The starting design is an antibody Fv that sits against a largely helical face of its target, the Stage 0 sporulation protein A homolog from Clostridia.

Target sequence: MYCIAILTDQKQEGQNCAEYIRNYCTEKKIFPLIEIYQDQEQFFEWTRKTVPAVVLLALPGVSGLNAAEHLRSLYPKCGIIWCSDLDFSLHAFRMRIEYFFMKPMEEQKIKEGLSIWFERSKVI

Starting design: VH: QVQLVQSGAEVKKPGSSVKVSCKASGYTFDDYSDHWVRQAPGQGLEWIGVILADVGFTAYNQKFKGRATITADKSTSTAYMELSSLRSEDTAVYYCARFEFDDELPSWGEVVWGQGTLVTVSS VL: QIQLTQSPSSLSASVGDRVTITCSASSSVFNVYWYQQKPGKAPKAWIYKTSNLESGVPSRFSGSGSGTDYTLTISSLQPEDFATYYCQQFNYDPATFGGGTKVEIK

Folding the sequences together gives this model.
Amino acid sequence: MYCIAILTDQKQEGQNCAEYIRNYCTEKKIFPLIEIYQDQEQFFEWTRKTVPAVVLLALPGVSGLNAAEHLRSLYPKCGIIWCSDLDFSLHAFRMRIEYFFMKPMEEQKIKEGLSIWFERSKVI
Amino acid sequence: QVQLVQSGAEVKKPGSSVKVSCKASGYTFDDYSDHWVRQAPGQGLEWIGVILADVGFTAYNQKFKGRATITADKSTSTAYMELSSLRSEDTAVYYCARFEFDDELPSWGEVVWGQGTLVTVSS
Amino acid sequence: QIQLTQSPSSLSASVGDRVTITCSASSSVFNVYWYQQKPGKAPKAWIYKTSNLESGVPSRFSGSGSGTDYTLTISSLQPEDFATYYCQQFNYDPATFGGGTKVEIK
Repeated sequence: MYCIAILTDQKQEGQNCAEYIRNYCTEKKIFPLIEIYQDQEQFFEWTRKTVPAVVLLALPGVSGLNAAEHLRSLYPKCGIIWCSDLDFSLHAFRMRIEYFFMKPMEEQKIKEGLSIWFERSKVI
Repeated sequence: QVQLVQSGAEVKKPGSSVKVSCKASGYTFDDYSDHWVRQAPGQGLEWIGVILADVGFTAYNQKFKGRATITADKSTSTAYMELSSLRSEDTAVYYCARFEFDDELPSWGEVVWGQGTLVTVSS
Repeated sequence: QIQLTQSPSSLSASVGDRVTITCSASSSVFNVYWYQQKPGKAPKAWIYKTSNLESGVPSRFSGSGSGTDYTLTISSLQPEDFATYYCQQFNYDPATFGGGTKVEIK
């Protein structure tokens, strides 16, 4: 069973993201567990029991950067789709983040990121 | 190796402002973070804020928000910290510290400190 | 914000002693950094990401820990280890420092 987590500091953004993920997954006939977290500390405590297959990371600024780094360090096989308010393209490239894009969060970008992750995970 | 050289000591009157510079020598990628930290006489280290010049991000300790301004000039490899409305309790040594971003995990690797800048606020 | 509490605040030990300094976080963090500061000098980077020694740091130093509890250990204290040691986190904004541990040599 796939677990897809969403980490964002904004409730409505998390709900919208979850809907976009469901739309993609329904089209692909995939039925993941989707978890939404607004608190980074609670999120990482939860990952100690349940490691997500992919994280939709939408924390702003350096909080997003630090969370991405921590995820990559703790869970090398966990996918990261990173949406930021700042152009962290270079940081994302150097951390080998699967997909990075600038806010606003758009369904097409999330679908593209998920598509890239699922293609890579079949190979691994 | 990157080295950080700070501007010289300053003596200021209450109510004025100070701007401390921190110049980096040596080449690195632009994805580092420059932090500002101060230390009052006989006290511990206190974080003021950070700049990621490449992406235009700044963040501040809430204690200093509204009084501290951190900027950078990438063309001269220099970061700046300006503190306004100075008070006697702002007397401290002010440090810059650079966290290098590394493509080997862990990503935030080496930290380099400047030599410090003494700012004395007295009437 | 994450509070880091260092213990002890100061200690006095003899050359050759094993010294352990603790850094406790108010909630779980992923790693800490350690800095050594001698009187009148800027802090020096000492240990990064909990357990990685900076270049030039003697092998008698080690760091460990996870979650809320982190330590810096000196296996055999030397006279040049007289300093104040600070832990720091930047896992969560804002960055925070511990209060420091002053190590004095008898």

Numbering is sequential along each chain. Heavy CDR-H1 and CDR-H3 meet the target around His91 and Arg94, with CDR-H3 also reaching Leu65, Asn66 and Glu69. CDR-H2 covers target Val62, Leu86 and Phe88, while the light chain lies against Gln40, Phe44, Asn66 and His70. All structures and binding effects here are computed, and none is measured.

Each round tests a variant against the parent sequence, the best design so far.

Q: Suppose heavy F101W were present. Would predicted binding become poorer?

A: No, it stays about the same, and the parent sequence is kept. In CDR-H3, Phe101 rests against target His91, Arg94 and Met95. The larger tryptophan trades Arg94 for Leu65 and Glu69, while CDR-H1 loses packing against Leu90 and Arg94. These shifts may cancel out.

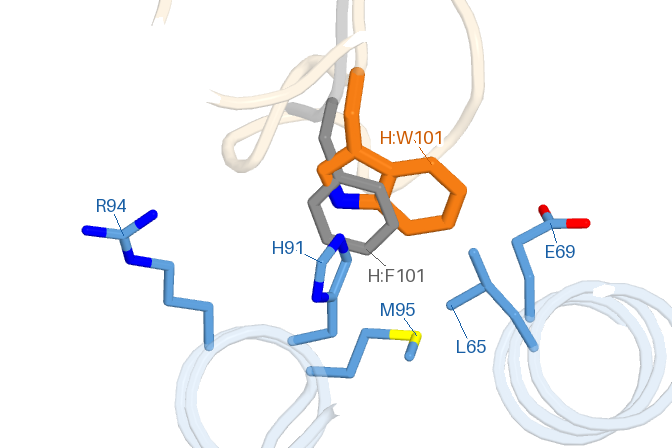
Heavy F101W, with the old side chain gray, the new one orange, and target Leu65, Glu69, His91, Arg94 and Met95 blue. These views use one predicted model apiece and draw its polar contacts as dashes; the text goes by what most predictions agree on, which may be fewer bonds.

Q: Categorise heavy F101Y with heavy S107K: is the predicted effect affinity-enhancing, affinity-reducing or affinity-neutral?

A: Strongly affinity-reducing. In the parent sequence, Phe101 meets the target's His91 patch, and Ser107, also in CDR-H3, touches target Glu69. The variant cannot be placed reliably, and this round alone cannot separate the two mutations.

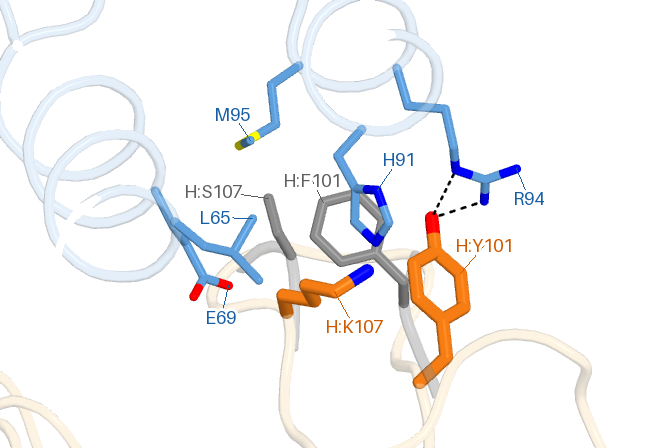
Heavy F101Y and S107K beside target Leu65, Glu69, His91, Arg94 and Met95.

Q: Explain briefly how heavy D31N with light F90Q changes predicted binding.

A: The pair erodes it severely. Heavy Asp31 forms a salt bridge with target Arg94, and light Phe90 lies against target Val62. Losing the charge or the nonpolar ring could matter, but the new contacts are uncertain.

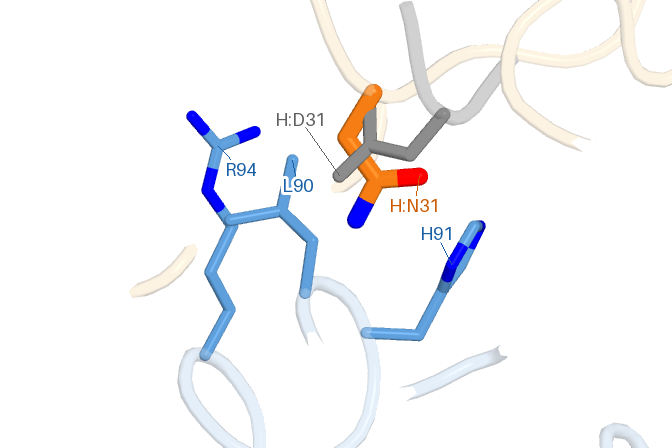
Heavy D31N beside target Leu90, His91 and Arg94.

Q: Following heavy F101Y alone, how does the binder compare with the parent sequence?

A: It is predicted to bind worse. Tyrosine adds a hydroxyl to the ring facing target His91, Arg94 and Met95. Burying that polar group may be costly, though there is no dependable structure to confirm it.

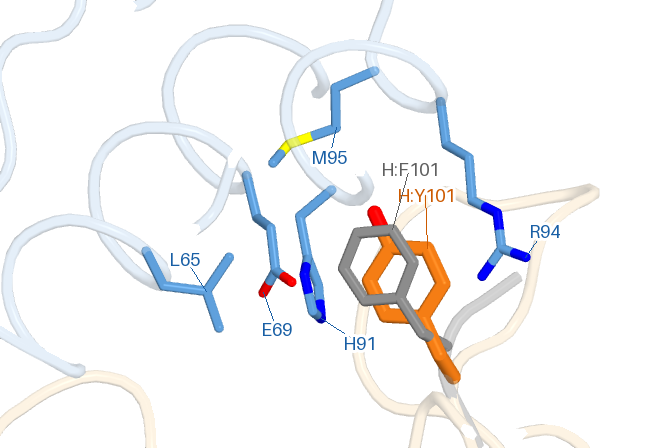
Heavy F101Y with target Leu65, Glu69, His91, Arg94 and Met95.

Q: Tell me whether the light F30V variant gains or loses affinity.

A: It loses much of its predicted affinity. Phe30, in CDR-L1, nestles against the rings of target Phe44 and His70. Valine is nonpolar but perhaps too short to span them; its placement is unresolved.

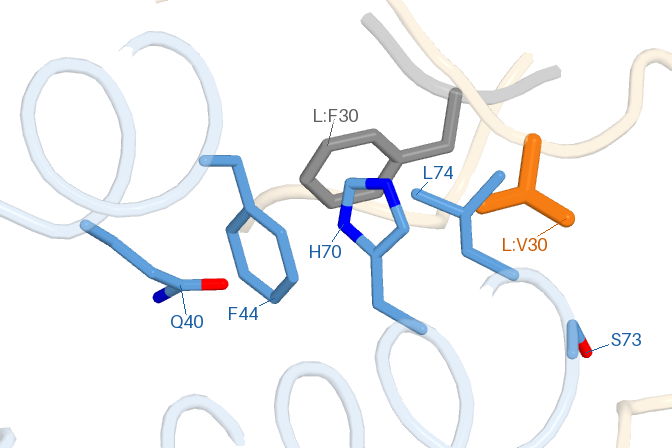
Light F30V with target Gln40, Phe44, His70, Ser73 and Leu74.

Q: Suppose heavy F57V and heavy L105K were present. Would predicted binding become poorer?

A: Yes, far poorer. Phe57, in CDR-H2, covers target Gly61, Val62 and Leu86, whereas Leu105, in CDR-H3, makes no consistent contact. Reduced hydrophobic cover is a plausible cause, but the variant has no trustworthy pose, and the added charge could also contribute.

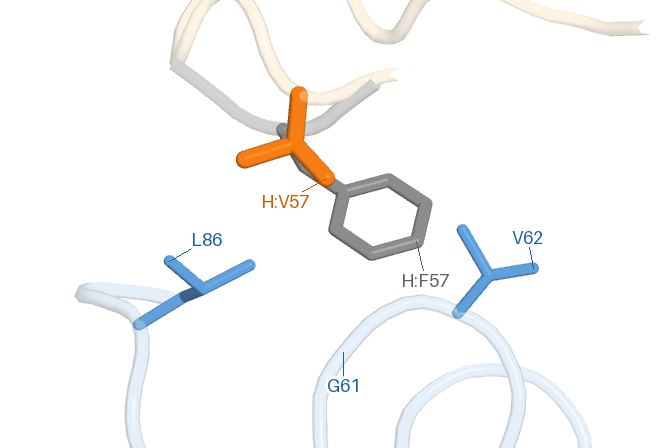
Heavy F57V near target Gly61, Val62 and Leu86.

Q: Categorise light F30Q: affinity-enhancing, affinity-reducing or affinity-neutral?

A: It is predicted to be strongly affinity-reducing. Glutamine is longer than valine, but its flexible, polar side chain probably cannot replace a ring against target Phe44 and His70. The bound arrangement is again uncertain.

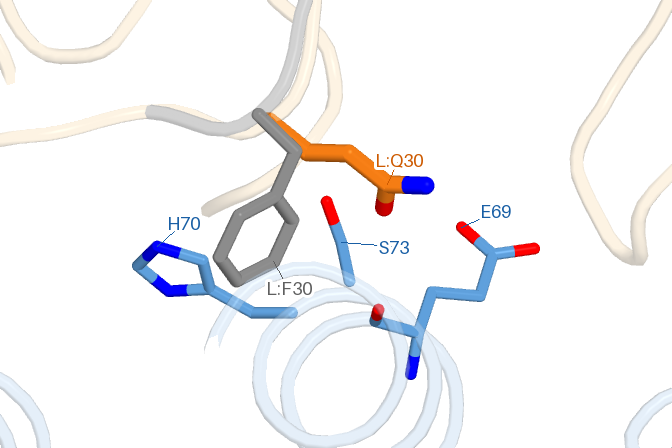
Light F30Q, with the old binder laid onto the new pose, near target Glu69, His70 and Ser73.

Q: Explain briefly how heavy S107G changes binding.

A: It boosts predicted binding and is carried forward. Serine leans on target Glu69, while glycine only grazes Glu69 and Met95. However, heavy Trp108 gains a backbone hydrogen bond to Glu69, and heavy Phe101 reaches target Leu65. Removing the side chain may let CDR-H3 settle closer, outweighing a lost hydrogen bond between light Ser28 and target Arg48.

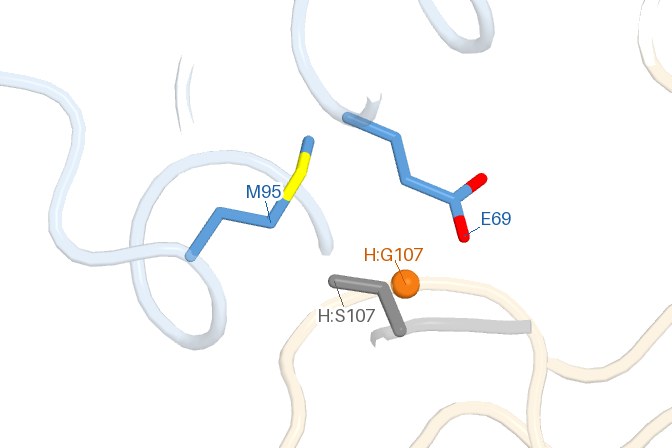
Heavy S107G beside target Glu69 and Met95.

Q: Following light Y92F, how does the binder compare with the parent sequence?

A: It is predicted to bind better, and the mutation is kept. Tyr92, in CDR-L3, rests on target Gln40, while phenylalanine just brushes Gln40 and Asn66. The contacts do not explain the gain, although dropping the hydroxyl may lower the cost of shedding water.

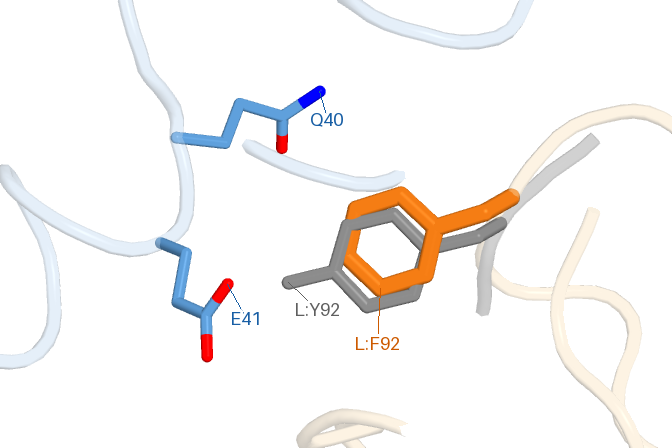
Light Y92F beside target Gln40 and Glu41.

Q: Tell me whether heavy F101W gains or loses affinity on this updated parent sequence.

A: It loses predicted affinity. Phe101 now already reaches target Leu65 and has a backbone hydrogen bond to Arg94. Tryptophan picks up Glu69 but gives up Arg94, and CDR-H1 loses contacts too. Its bulk may have less to offer here than in the first round, showing how a mutation's effect can depend on its background.

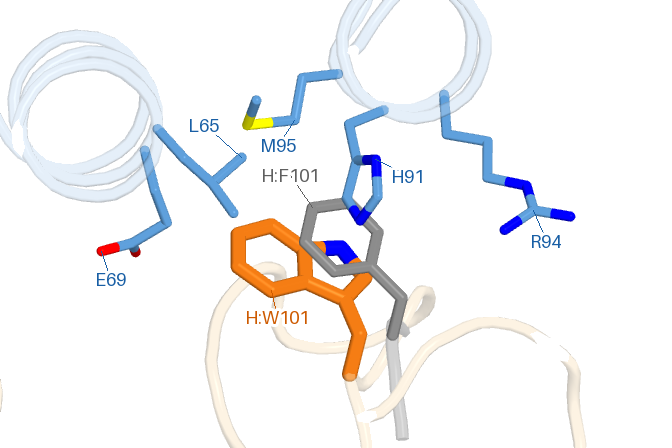
Heavy F101W among target Leu65, Glu69, His91, Arg94 and Met95.

Q: Suppose light F92T were present. Would predicted binding become poorer?

A: Yes, far poorer. Both residues only skim target Gln40 and Asn66. Elsewhere, light Phe30 gains target Ala67, and heavy Trp108 loses its packing against target Glu69. These shifts hardly explain so large a drop; perhaps the ring supports the shape of CDR-L3.

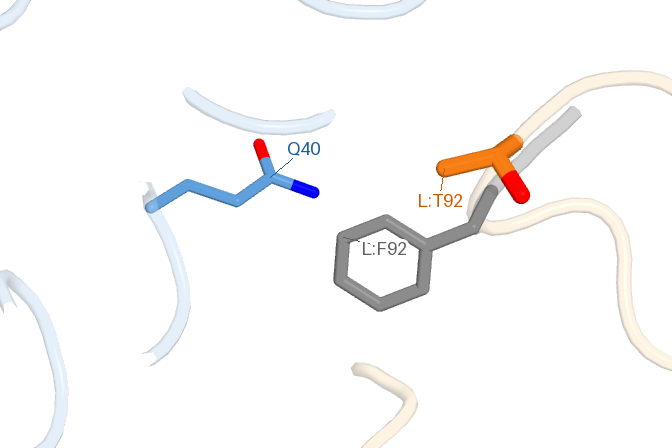
Light F92T next to target Gln40.

Q: Categorise light F30H: affinity-enhancing, affinity-reducing or affinity-neutral?

A: Strongly affinity-reducing, as modelled. Histidine stays against target Phe44 and His70 and even hydrogen-bonds to His70, but it loses Asn66. Heavy Trp108 also loses its hold on target Glu69, and heavy Asp31 its backbone bond to target His91. Together with valine and glutamine, this suggests that the position needs a large nonpolar ring.

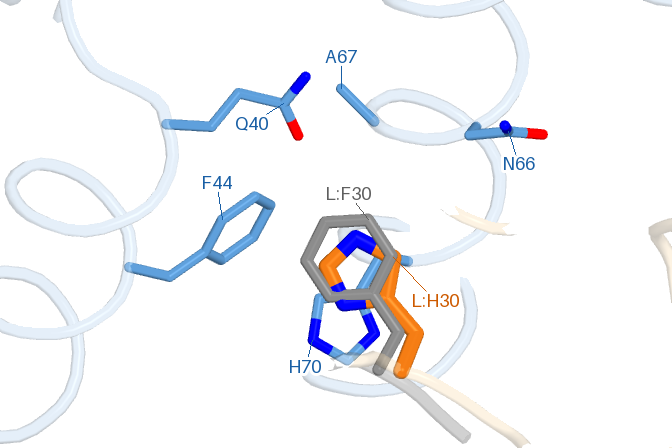
Light F30H among target Gln40, Phe44, Asn66, Ala67 and His70.

Q: Explain briefly how heavy G107H changes binding.

A: It sharply erodes predicted binding. Gly107 lies at the edge of contact with target Glu69 and Met95. Histidine yields no reliable pose, but crowding or reduced backbone freedom would fit both this result and glycine's advantage over serine.

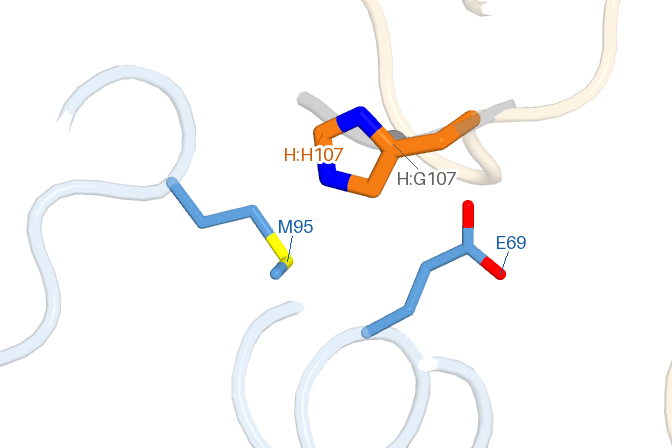
Heavy G107H near target Glu69 and Met95.

Q: Following heavy D31L with heavy P106G, how does the binder compare with the parent sequence?

A: It is predicted to bind better, and both mutations are kept. Leu31 preserves the packing against target Leu90, His91 and Arg94, without aspartate's salt bridge or backbone hydrogen bond. Heavy Asp30 takes over the bridge to Arg94, while heavy Phe29 loses its packing there and heavy Phe101 its backbone bond. In CDR-H3, Pro106 presses on target Met95, whereas glycine lightly touches Arg94 and Met95. Better nonpolar cover or a freer loop could help, but neither mutation is tested alone.

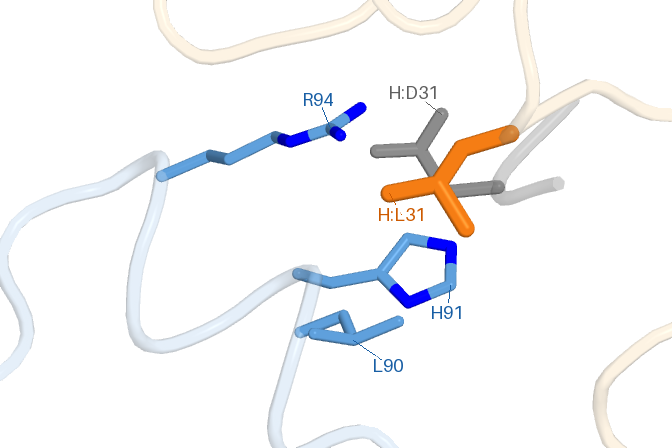
Heavy D31L beside target Leu90, His91 and Arg94.

Q: Tell me whether the heavy F101Q variant gains or loses affinity.

A: It loses a great deal of predicted affinity. Phenylalanine fits against target Leu65, His91 and Met95, but glutamine makes only glancing contact with His91, Arg94 and Met95. Heavy Trp108 also loses target Glu69. New CDR-H2 contacts with target Gly61, Phe88 and His91 apparently cannot make up for the ring.

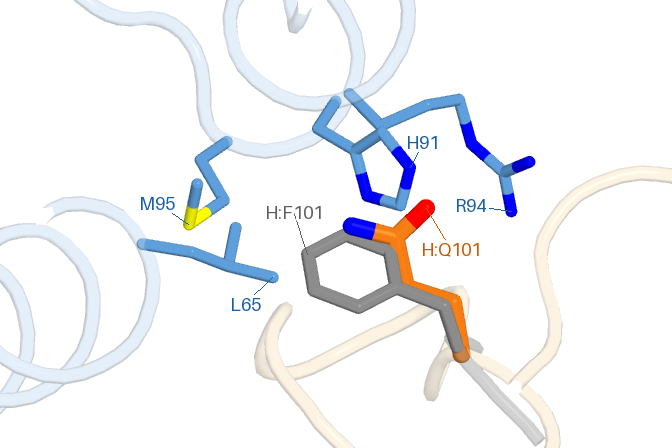
Heavy F101Q with target Leu65, His91, Arg94 and Met95.

Q: Suppose light F90I were present. Would predicted binding become poorer?

A: No, it improves, and the mutation is kept. This CDR-L3 position retains its backbone hydrogen bond to target Asn66 but no longer rests on Val62. The contacts do not account for the gain; the smaller, branched side chain may simply fit the loop better.

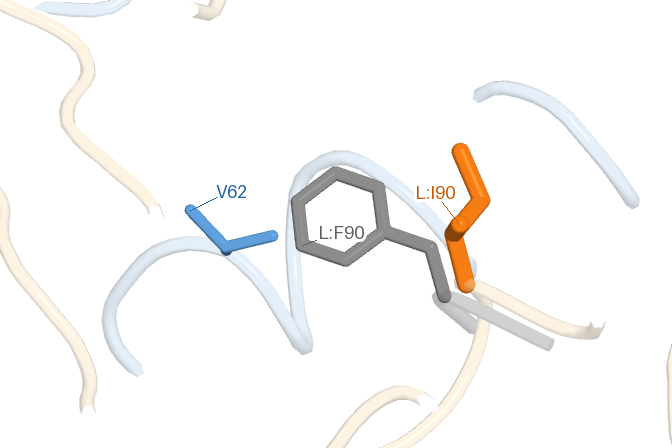
Light F90I near target Val62.

The best design overall carries heavy D31L, P106G and S107G with light F90I and Y92F. It is predicted to bind far better than the start, and its interface is modelled with confidence.

Final design: VH: QVQLVQSGAEVKKPGSSVKVSCKASGYTFDLYSDHWVRQAPGQGLEWIGVILADVGFTAYNQKFKGRATITADKSTSTAYMELSSLRSEDTAVYYCARFEFDDELGGWGEVVWGQGTLVTVSS VL: QIQLTQSPSSLSASVGDRVTITCSASSSVFNVYWYQQKPGKAPKAWIYKTSNLESGVPSRFSGSGSGTDYTLTISSLQPEDFATYYCQQINFDPATFGGGTKVEIK

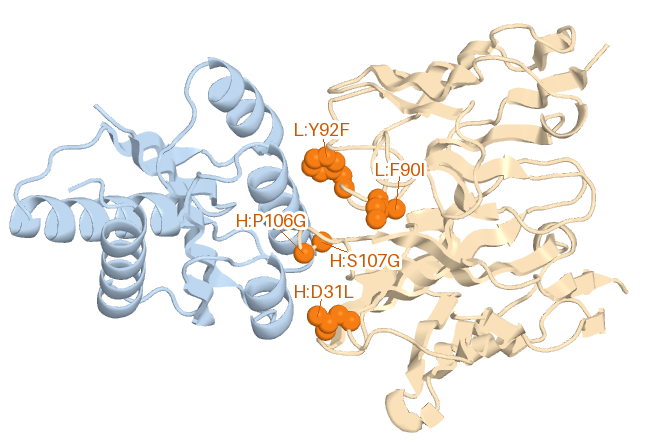
The whole final complex, with the target pale blue, the binder pale orange and side chains that differ from the start as orange spheres.

For this target, the predictions favor phenylalanine at two anchors: light 30, against target Phe44, Asn66 and His70, and heavy 101, against target Leu65, His91, Arg94 and Met95. They also favor glycine at heavy 107, isoleucine at light 90, phenylalanine at light 92, and heavy Leu31 paired with Gly106.

In the favored interface, nonpolar heavy Leu52, Val55 and Phe57 cover the target's Val62, Leu86 and Phe88 patch. Heavy Trp108 and the CDR-L3 backbone hydrogen-bond to target Asn66, and salt bridges join heavy Asp30 to target Arg94 and light Lys49 to target Glu69. The predictions argue against smaller or more polar side chains at either anchor, extra bulk at heavy 101 or 107, and threonine in place of the ring at light 92.